Fitting a minibinder to a Chitinophaga acetyltransferase

How do you cover a greasy surface that is edged with charge? That was the problem on this GNAT family acetyltransferase from Chitinophaga, where a largely helical site set leucines, isoleucines and a phenylalanine among lysines and arginines. Burying hydrocarbon pays, but stripping water from a charge costs energy unless a partner replaces it. The complexes here were modeled, and every binding outcome is a prediction, not a measurement.

The target sequence: MKKATYSDRSIVVDILTQAFSMNKSVNYTVGGKVKRIRRLMEYSFDLCYRSGEVYLSDEKAACILFLDPEKRKKTSLKTILWDVKLAFGAIGILNLRKVLYRENLVQKHHPKHRMRYLWFLGVHPSQQGQGIGSALLDQTLNLSSLPVYLETSTLKNLPLYERFDFSVYQKLDLPSYQLYLLKKDPTPTIC

The starting binder, 65 residues long: LSARERAVLKKIDKFEAQVRQLLKENGGDDEDAANERVEDALDEDTLRELLDAAGGEDLFDALFR

Predicted structure:
Amino acid sequence: MKKATYSDRSIVVDILTQAFSMNKSVNYTVGGKVKRIRRLMEYSFDLCYRSGEVYLSDEKAACILFLDPEKRKKTSLKTILWDVKLAFGAIGILNLRKVLYRENLVQKHHPKHRMRYLWFLGVHPSQQGQGIGSALLDQTLNLSSLPVYLETSTLKNLPLYERFDFSVYQKLDLPSYQLYLLKKDPTPTIC
Amino acid sequence: LSARERAVLKKIDKFEAQVRQLLKENGGDDEDAANERVEDALDEDTLRELLDAAGGEDLFDALFR
Repeated sequence: MKKATYSDRSIVVDILTQAFSMNKSVNYTVGGKVKRIRRLMEYSFDLCYRSGEVYLSDEKAACILFLDPEKRKKTSLKTILWDVKLAFGAIGILNLRKVLYRENLVQKHHPKHRMRYLWFLGVHPSQQGQGIGSALLDQTLNLSSLPVYLETSTLKNLPLYERFDFSVYQKLDLPSYQLYLLKKDPTPTIC
Repeated sequence: LSARERAVLKKIDKFEAQVRQLLKENGGDDEDAANERVEDALDEDTLRELLDAAGGEDLFDALFR
């Protein structure tokens, strides 16, 4: 695996756009408008590149995006412009209140202590089923002892996360789908 | 709700009204174009108000404190 550079932006966005095209949580965010998904993934790359971590598999077929909530709190004119572009271009103003309500529910269940937020783990559809995603997850989880938090609307992915010591700690019922909140406790032994 | 949260929600209400008006004028079609037009019309004063409402933090984070 490699840590993404900004030149990897188009590859990462392409993987995520294709991998999440049918995802319930992503489609909820974009109001079912598939063309907006790419704009959402562009925002997600830019935010995680600035305020988190972005990794690519060696095959450039999978990517994983982490967000550091402490770094995200640093606002500037640039981040406000990104948020405006997200609200109007990816979410849509008529869909914005619904998405903000969802984000509020999720944020209430996030910890106040330091953690890594796993926002996206995506594998290009043509390369799925080959263990590339699980290998990338394993490699990137081993980079830090911090607890890791994620949500998934894809029930069949729960066994994967549970193999890496994630556990479901909350289930949220949204108007059109269910969202599972998972956490991985810090690694107790480093040596 | 905090004063910051109320201020941002009020601006969202205004943006929603503007988008709905543009859709009404265009026969209820092309929501993406309506969103883009309202976004393109944002001026520096509006952007500064959003920045102030965020209180030096990410705008969406400020809404849920």

Every swap was in the binder, and the residues it touched belonged to the target. Each variant was compared with the working design, the best up to that point.

We begin with R20K, L42I and L59F. Binder R20 had rested on target L94, L42 on F88, and L59 on D83, with a backbone hydrogen bond. Computed binding held level. K20 and I42 kept their partners, as similar side chains might, while F59 made no lasting contact and binder F60 and F64 left target L100. This end of the binder apparently had some play.

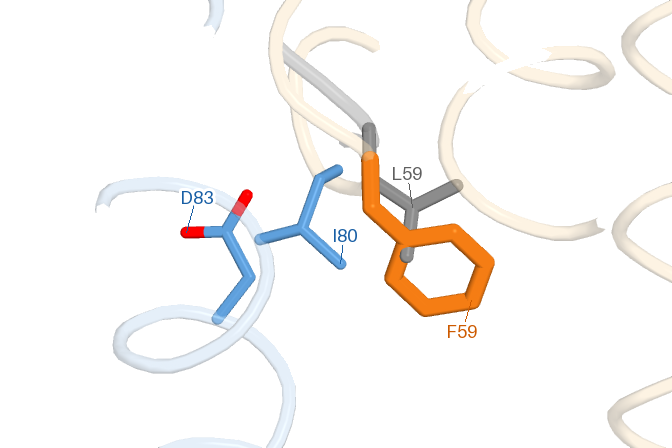
L59F near target I80 and D83, with the old side chain gray, the new one orange and target residues blue. Each close-up shows one of several predicted models, with close polar atoms joined by dashes; the text counts only contacts that most of the models share.

L42G and L59I revisited the leucines on target F88 and D83. The predicted effect was strongly negative, and the binder could not be placed reliably. Glycine removes a side chain and loosens the backbone, a plausible cause, though isoleucine's branching could also have mattered.

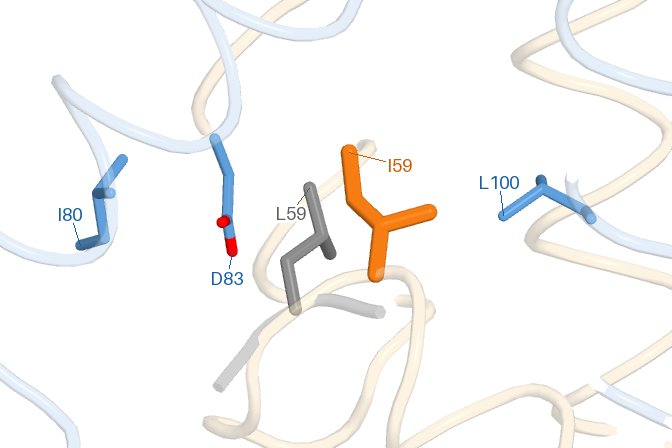
L59I with target I80, D83 and L100.

Next came F15Y, L51M and F60V. F15 had lain against target F88 and I93, L51 against I80, and F60 against D83, L86 and L100. Computed binding went down. Y15 kept its partners and M51 added S76, but V60 lost steady contact, suggesting that valine was too short to replace the ring.

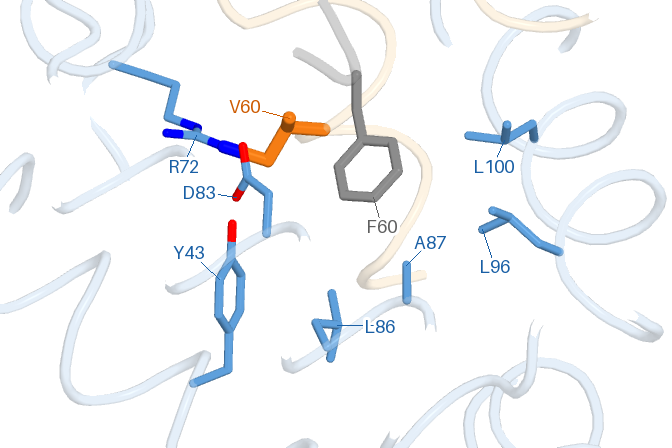
F60V among target residues including D83, L86 and L100.

E16Q and E31K replaced two acids. E16 had paired with target R97 and touched I93 and L94; E31 had paired with K33 and R36 and touched L94. The variant was predicted to weaken binding severely, and no trustworthy arrangement emerged. Removing negative charge while placing a lysine beside basic residues probably created repulsion.

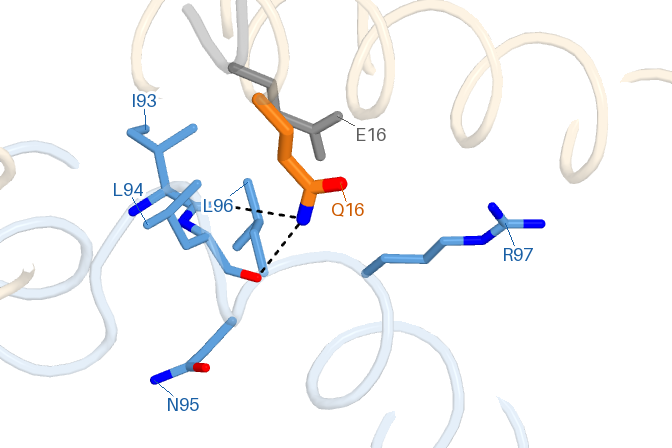
E16Q near target I93, L94 and R97.

D58S and L59F altered the loop where D58 formed a salt bridge to target R72, close to the like charge of D83, and L59 touched D83. This was predicted to be tolerated. S58 hydrogen-bonded to D83, and F59 spread across I80, D83 and A87, while binder L51 left I80. Gains and losses may have cancelled.

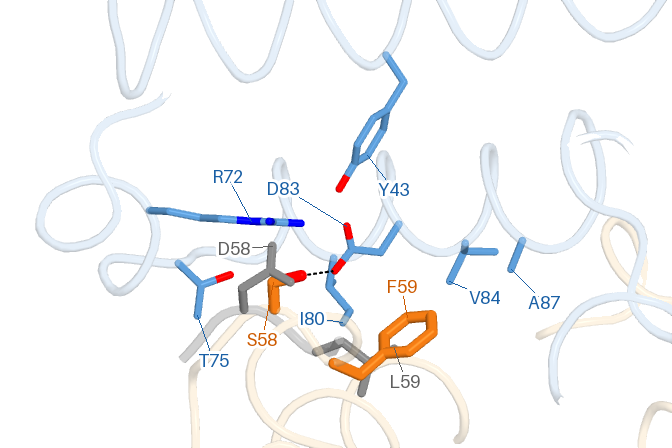
D58S and L59F near target R72, I80, D83 and A87.

Another variant combined E16D, E39H and L47V. E16 had bridged to target R97, E39 had lain on V84 and F88, and L47 on L81. The predicted effect was neutral. H39 met K85 and F88, and V47 kept L81. The shorter D16 lost the salt bridge, so that pairing seemed dispensable here.

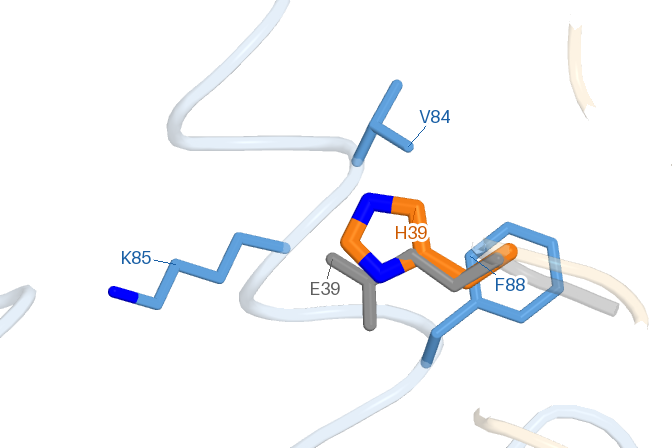
E39H with target V84, K85 and F88.

Then came N35D, F60L and D61S. Binder N35 had touched target F88 and hydrogen-bonded to the I93 backbone, F60 had covered D83, L86 and L100, and D61 had grazed R72 and K73. Computed binding went down steeply, leaving no dependable model. Aspartate lacks asparagine's side-chain hydrogen-bond donor and leucine lacks the broad ring; either loss could have been responsible.

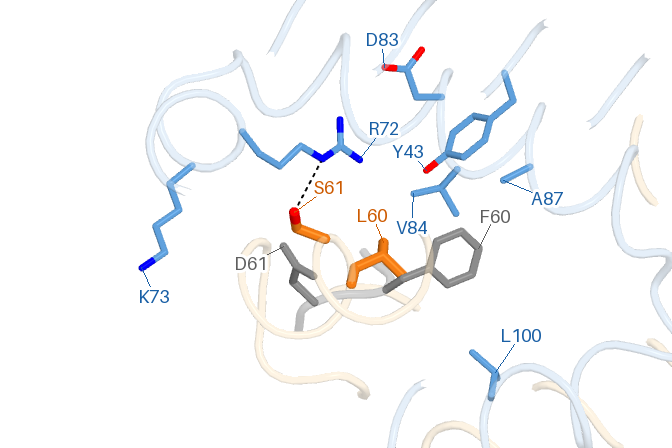
F60L and D61S near target R72, K73, D83 and L100.

E39F and D58T replaced the glutamate on target V84 and F88 and the aspartate paired with R72. The combination was predicted to strengthen binding, and it became the working design. F39 spanned L81, V84, K85 and F88, while T58 touched R72 and T75. A ring likely suited that greasy patch better than a carboxylate, although threonine also removed a charge near target D83.

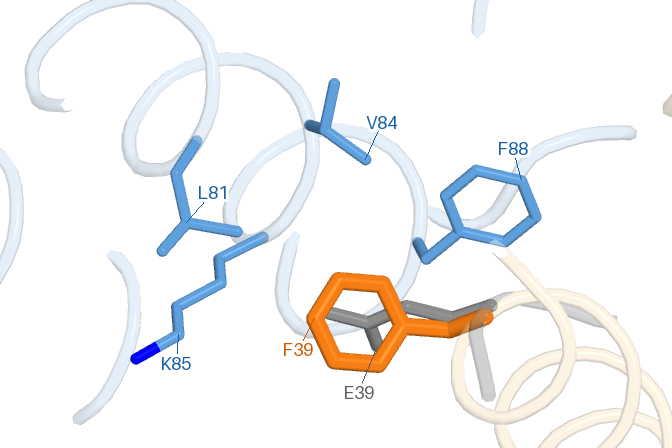
E39F with target L81, V84, K85 and F88.

On that background, F15W and F64L changed the rings facing target F88 and I93, and L100 and N104, respectively. Computed binding hardly moved. W15 kept the same partners, and L64 shifted to E103 and N104. Any benefit from one swap may have been offset by the other.

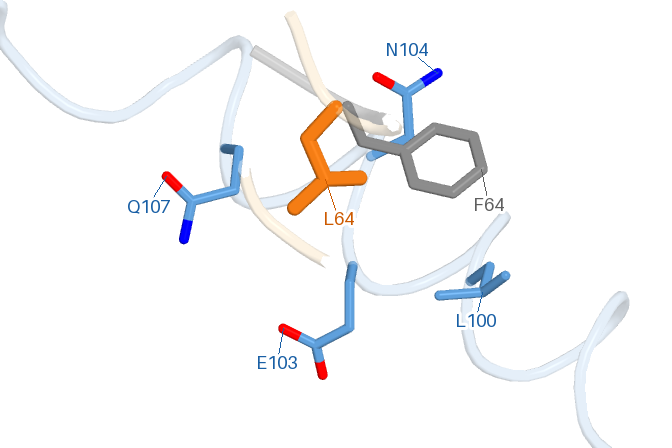
F64L with target L100, E103, N104 and Q107.

F15W returned alongside K11H and L42V. K11 had made no regular contact, F15 had lain on target F88 and I93, and L42 had by now only brushed V84 and F88. Computed binding went up, and all three swaps entered the working design. W15 extended to V84, V42 settled on F88, and H11 stayed clear. Since tryptophan had brought no predicted gain in its earlier pairing, the benefit may have come from fitting it and valine around F88 together.

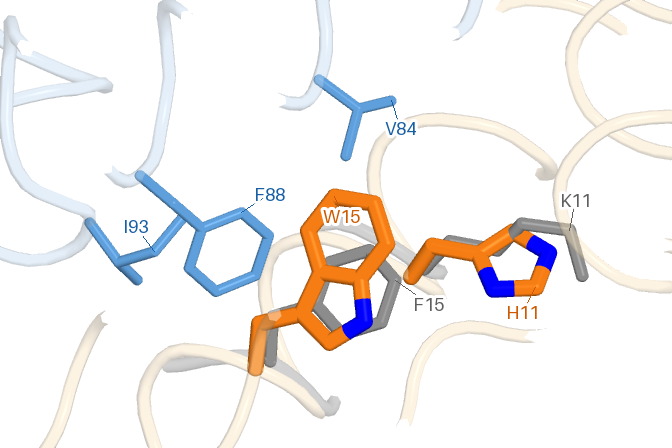
F15W and K11H, shown with target V84, F88 and I93.

W15L and N35E replaced the ring over target V84, F88 and I93 and the amide bonded to the I93 backbone. The pair was predicted to be very damaging. The binder shifted, L15 kept only I93, and E35 paired with R36 and hydrogen-bonded to the backbone of I93 and L94. Binder positions 15, 35 and 38 all left F88, which probably outweighed the new polar bonds.

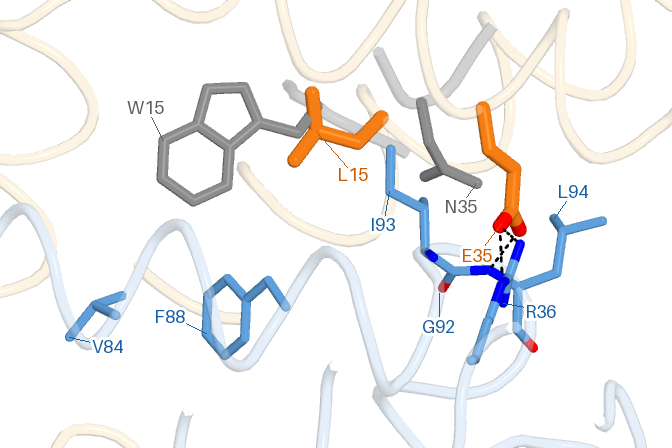
N35E and W15L near target R36, F88, I93 and L94.

R20W and F60W put tryptophans where arginine had touched target L94 and phenylalanine had touched D83 and L100. Both together were predicted to be tolerated. W20 stayed on L94 and W60 added A87 and L96, but binder L59 lost its hydrogen bond to D83. There seemed to be room for larger rings, without a net reward.

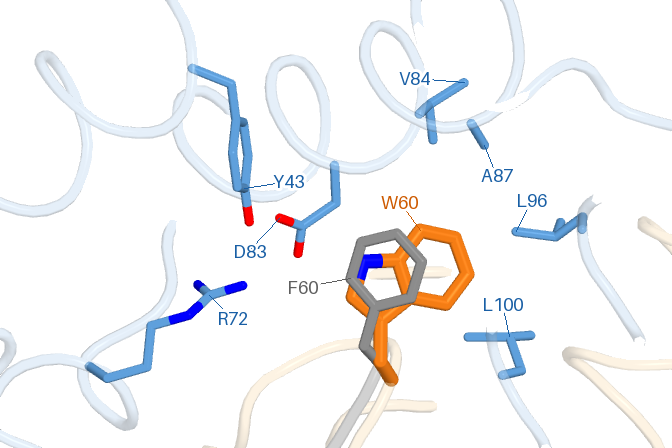
F60W among target D83, A87, L96 and L100.

D32E, T58Q and D61H followed. D32 had paired with target K35 and R36, T58 had touched R72, and D61 had skimmed Q107. Computed binding stayed much the same. E32 switched to target R39, Q58 lost contact, and H61 rested on Q107. Binder E31 also lost its salt bridges, suggesting that these peripheral pairings were negotiable.

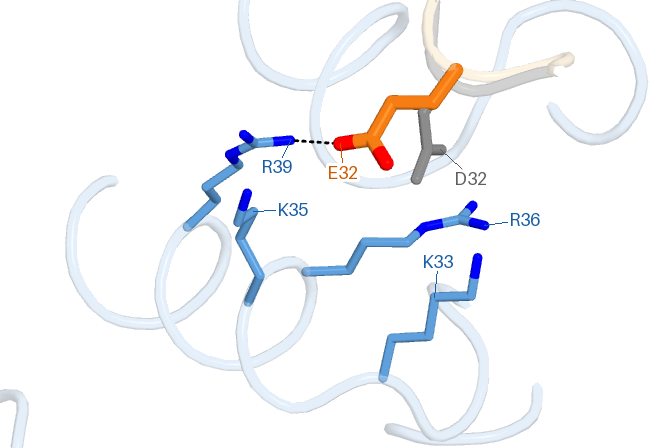
D32E with target K33, K35, R36 and R39.

D32W and T58S again changed the partners of target K35 and R36, and of R72. The predicted effect was negligible. W32 lay against R36 and the stretch from G89 to G92, while S58 made only glancing contact. New packing perhaps compensated for the salt bridges lost at binder positions 31 and 32.

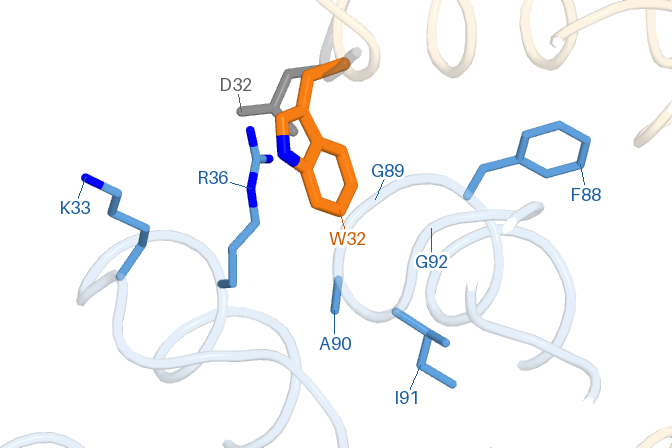
D32W near target R36 and G89 through G92.

V42Y and G56R enlarged a valine on target F88 and a glycine that skirted K73, K74 and T75. The result was computed to be highly unfavorable. Y42 traded F88 for V84, and R56 only grazed K73. Tyrosine may have been too bulky, or arginine may have strained the loop and brought positive charge near lysines.

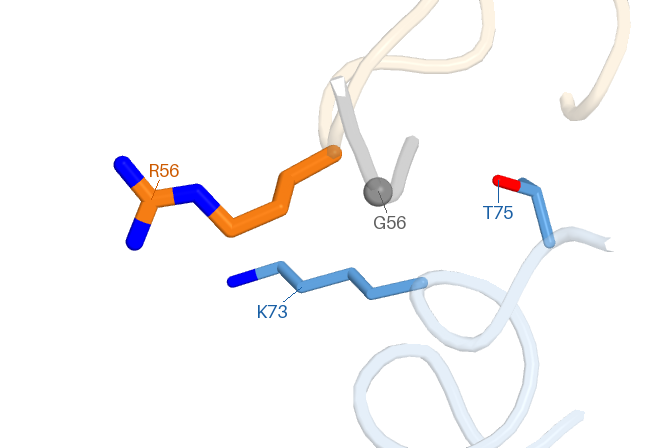
G56R with target K73 and T75.

F39Y and V42A changed the ring across target L81, V84, K85 and F88, and the valine on F88. Computed binding went down sharply. Y39 lost L81, and A42 no longer held any contact. An added hydroxyl and a shortened side chain plausibly both weakened the nonpolar fit.

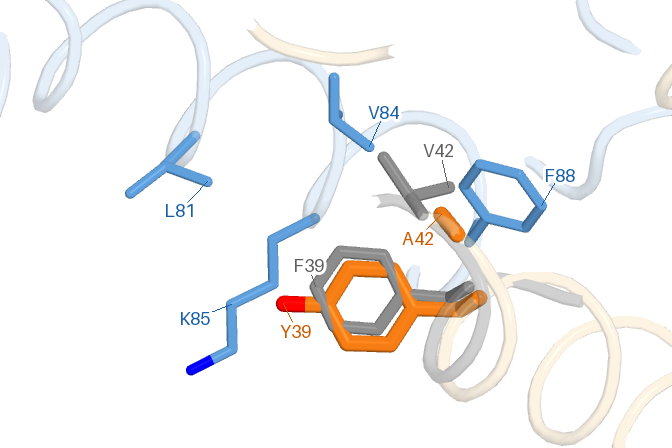
F39Y and V42A with target L81, V84, K85 and F88.

With V38A, T58D and D61S, the old residues had touched target F88, touched R72 and skimmed Q107, respectively. The predicted effect was again neutral. A38 still reached F88, D58 regained its R72 salt bridge, and S61 stood free. That aspartate could return without evident cost hinted that E39F had driven the earlier gain.

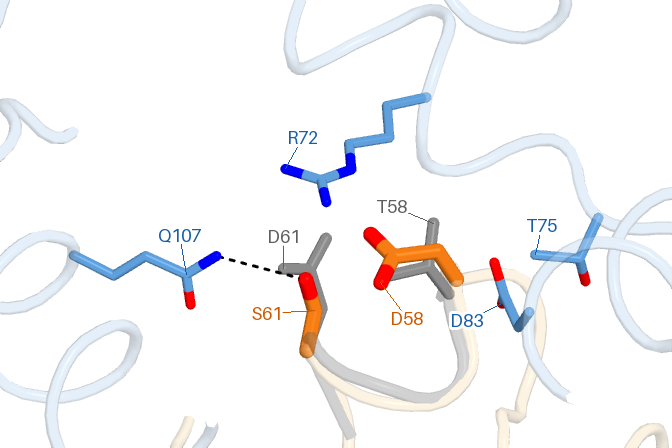
T58D and D61S near target R72, T75, D83 and Q107.

The best design overall carried K11H, F15W, E39F, L42V and D58T. It was predicted to bind far more strongly than the start, with a confidently modeled interface.

Its sequence: LSARERAVLKHIDKWEAQVRQLLKENGGDDEDAANERVFDAVDEDTLRELLDAAGGETLFDALFR

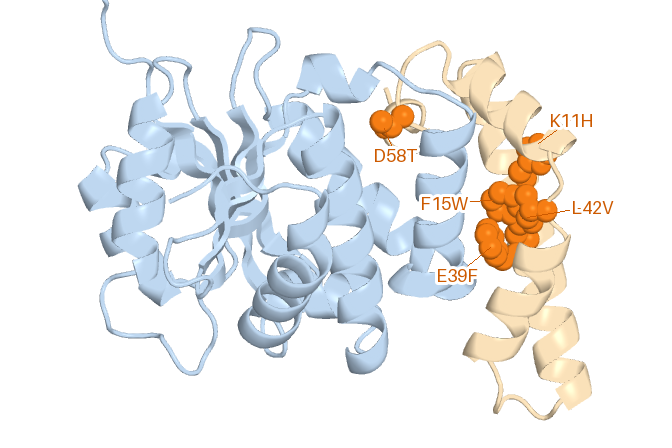
The final complex, with the target pale blue, the binder pale orange and side chains that differ from the start as orange spheres.

So what did this target want? Because swaps came in groups, single-position preferences remain inferences. The predictions favored nonpolar cover around target F88, V84 and I93: tryptophan at binder position 15, phenylalanine at 39, and a medium aliphatic residue such as valine at 42. They also favored keeping binder N35 against the I93 backbone and an aromatic ring at 60 near target L100. Acids at binder 16 and 31 suited the basic rim, although individual salt bridges could go, and positions 20, 32, 58 and 61 accepted varied chemistry.

The predictions disfavored variants carrying an acid at binder 35, an aliphatic residue at 15 or 60, tyrosine at 39, glycine, alanine or tyrosine at 42, or a positive charge at 31 or 56, beside the target's own lysines.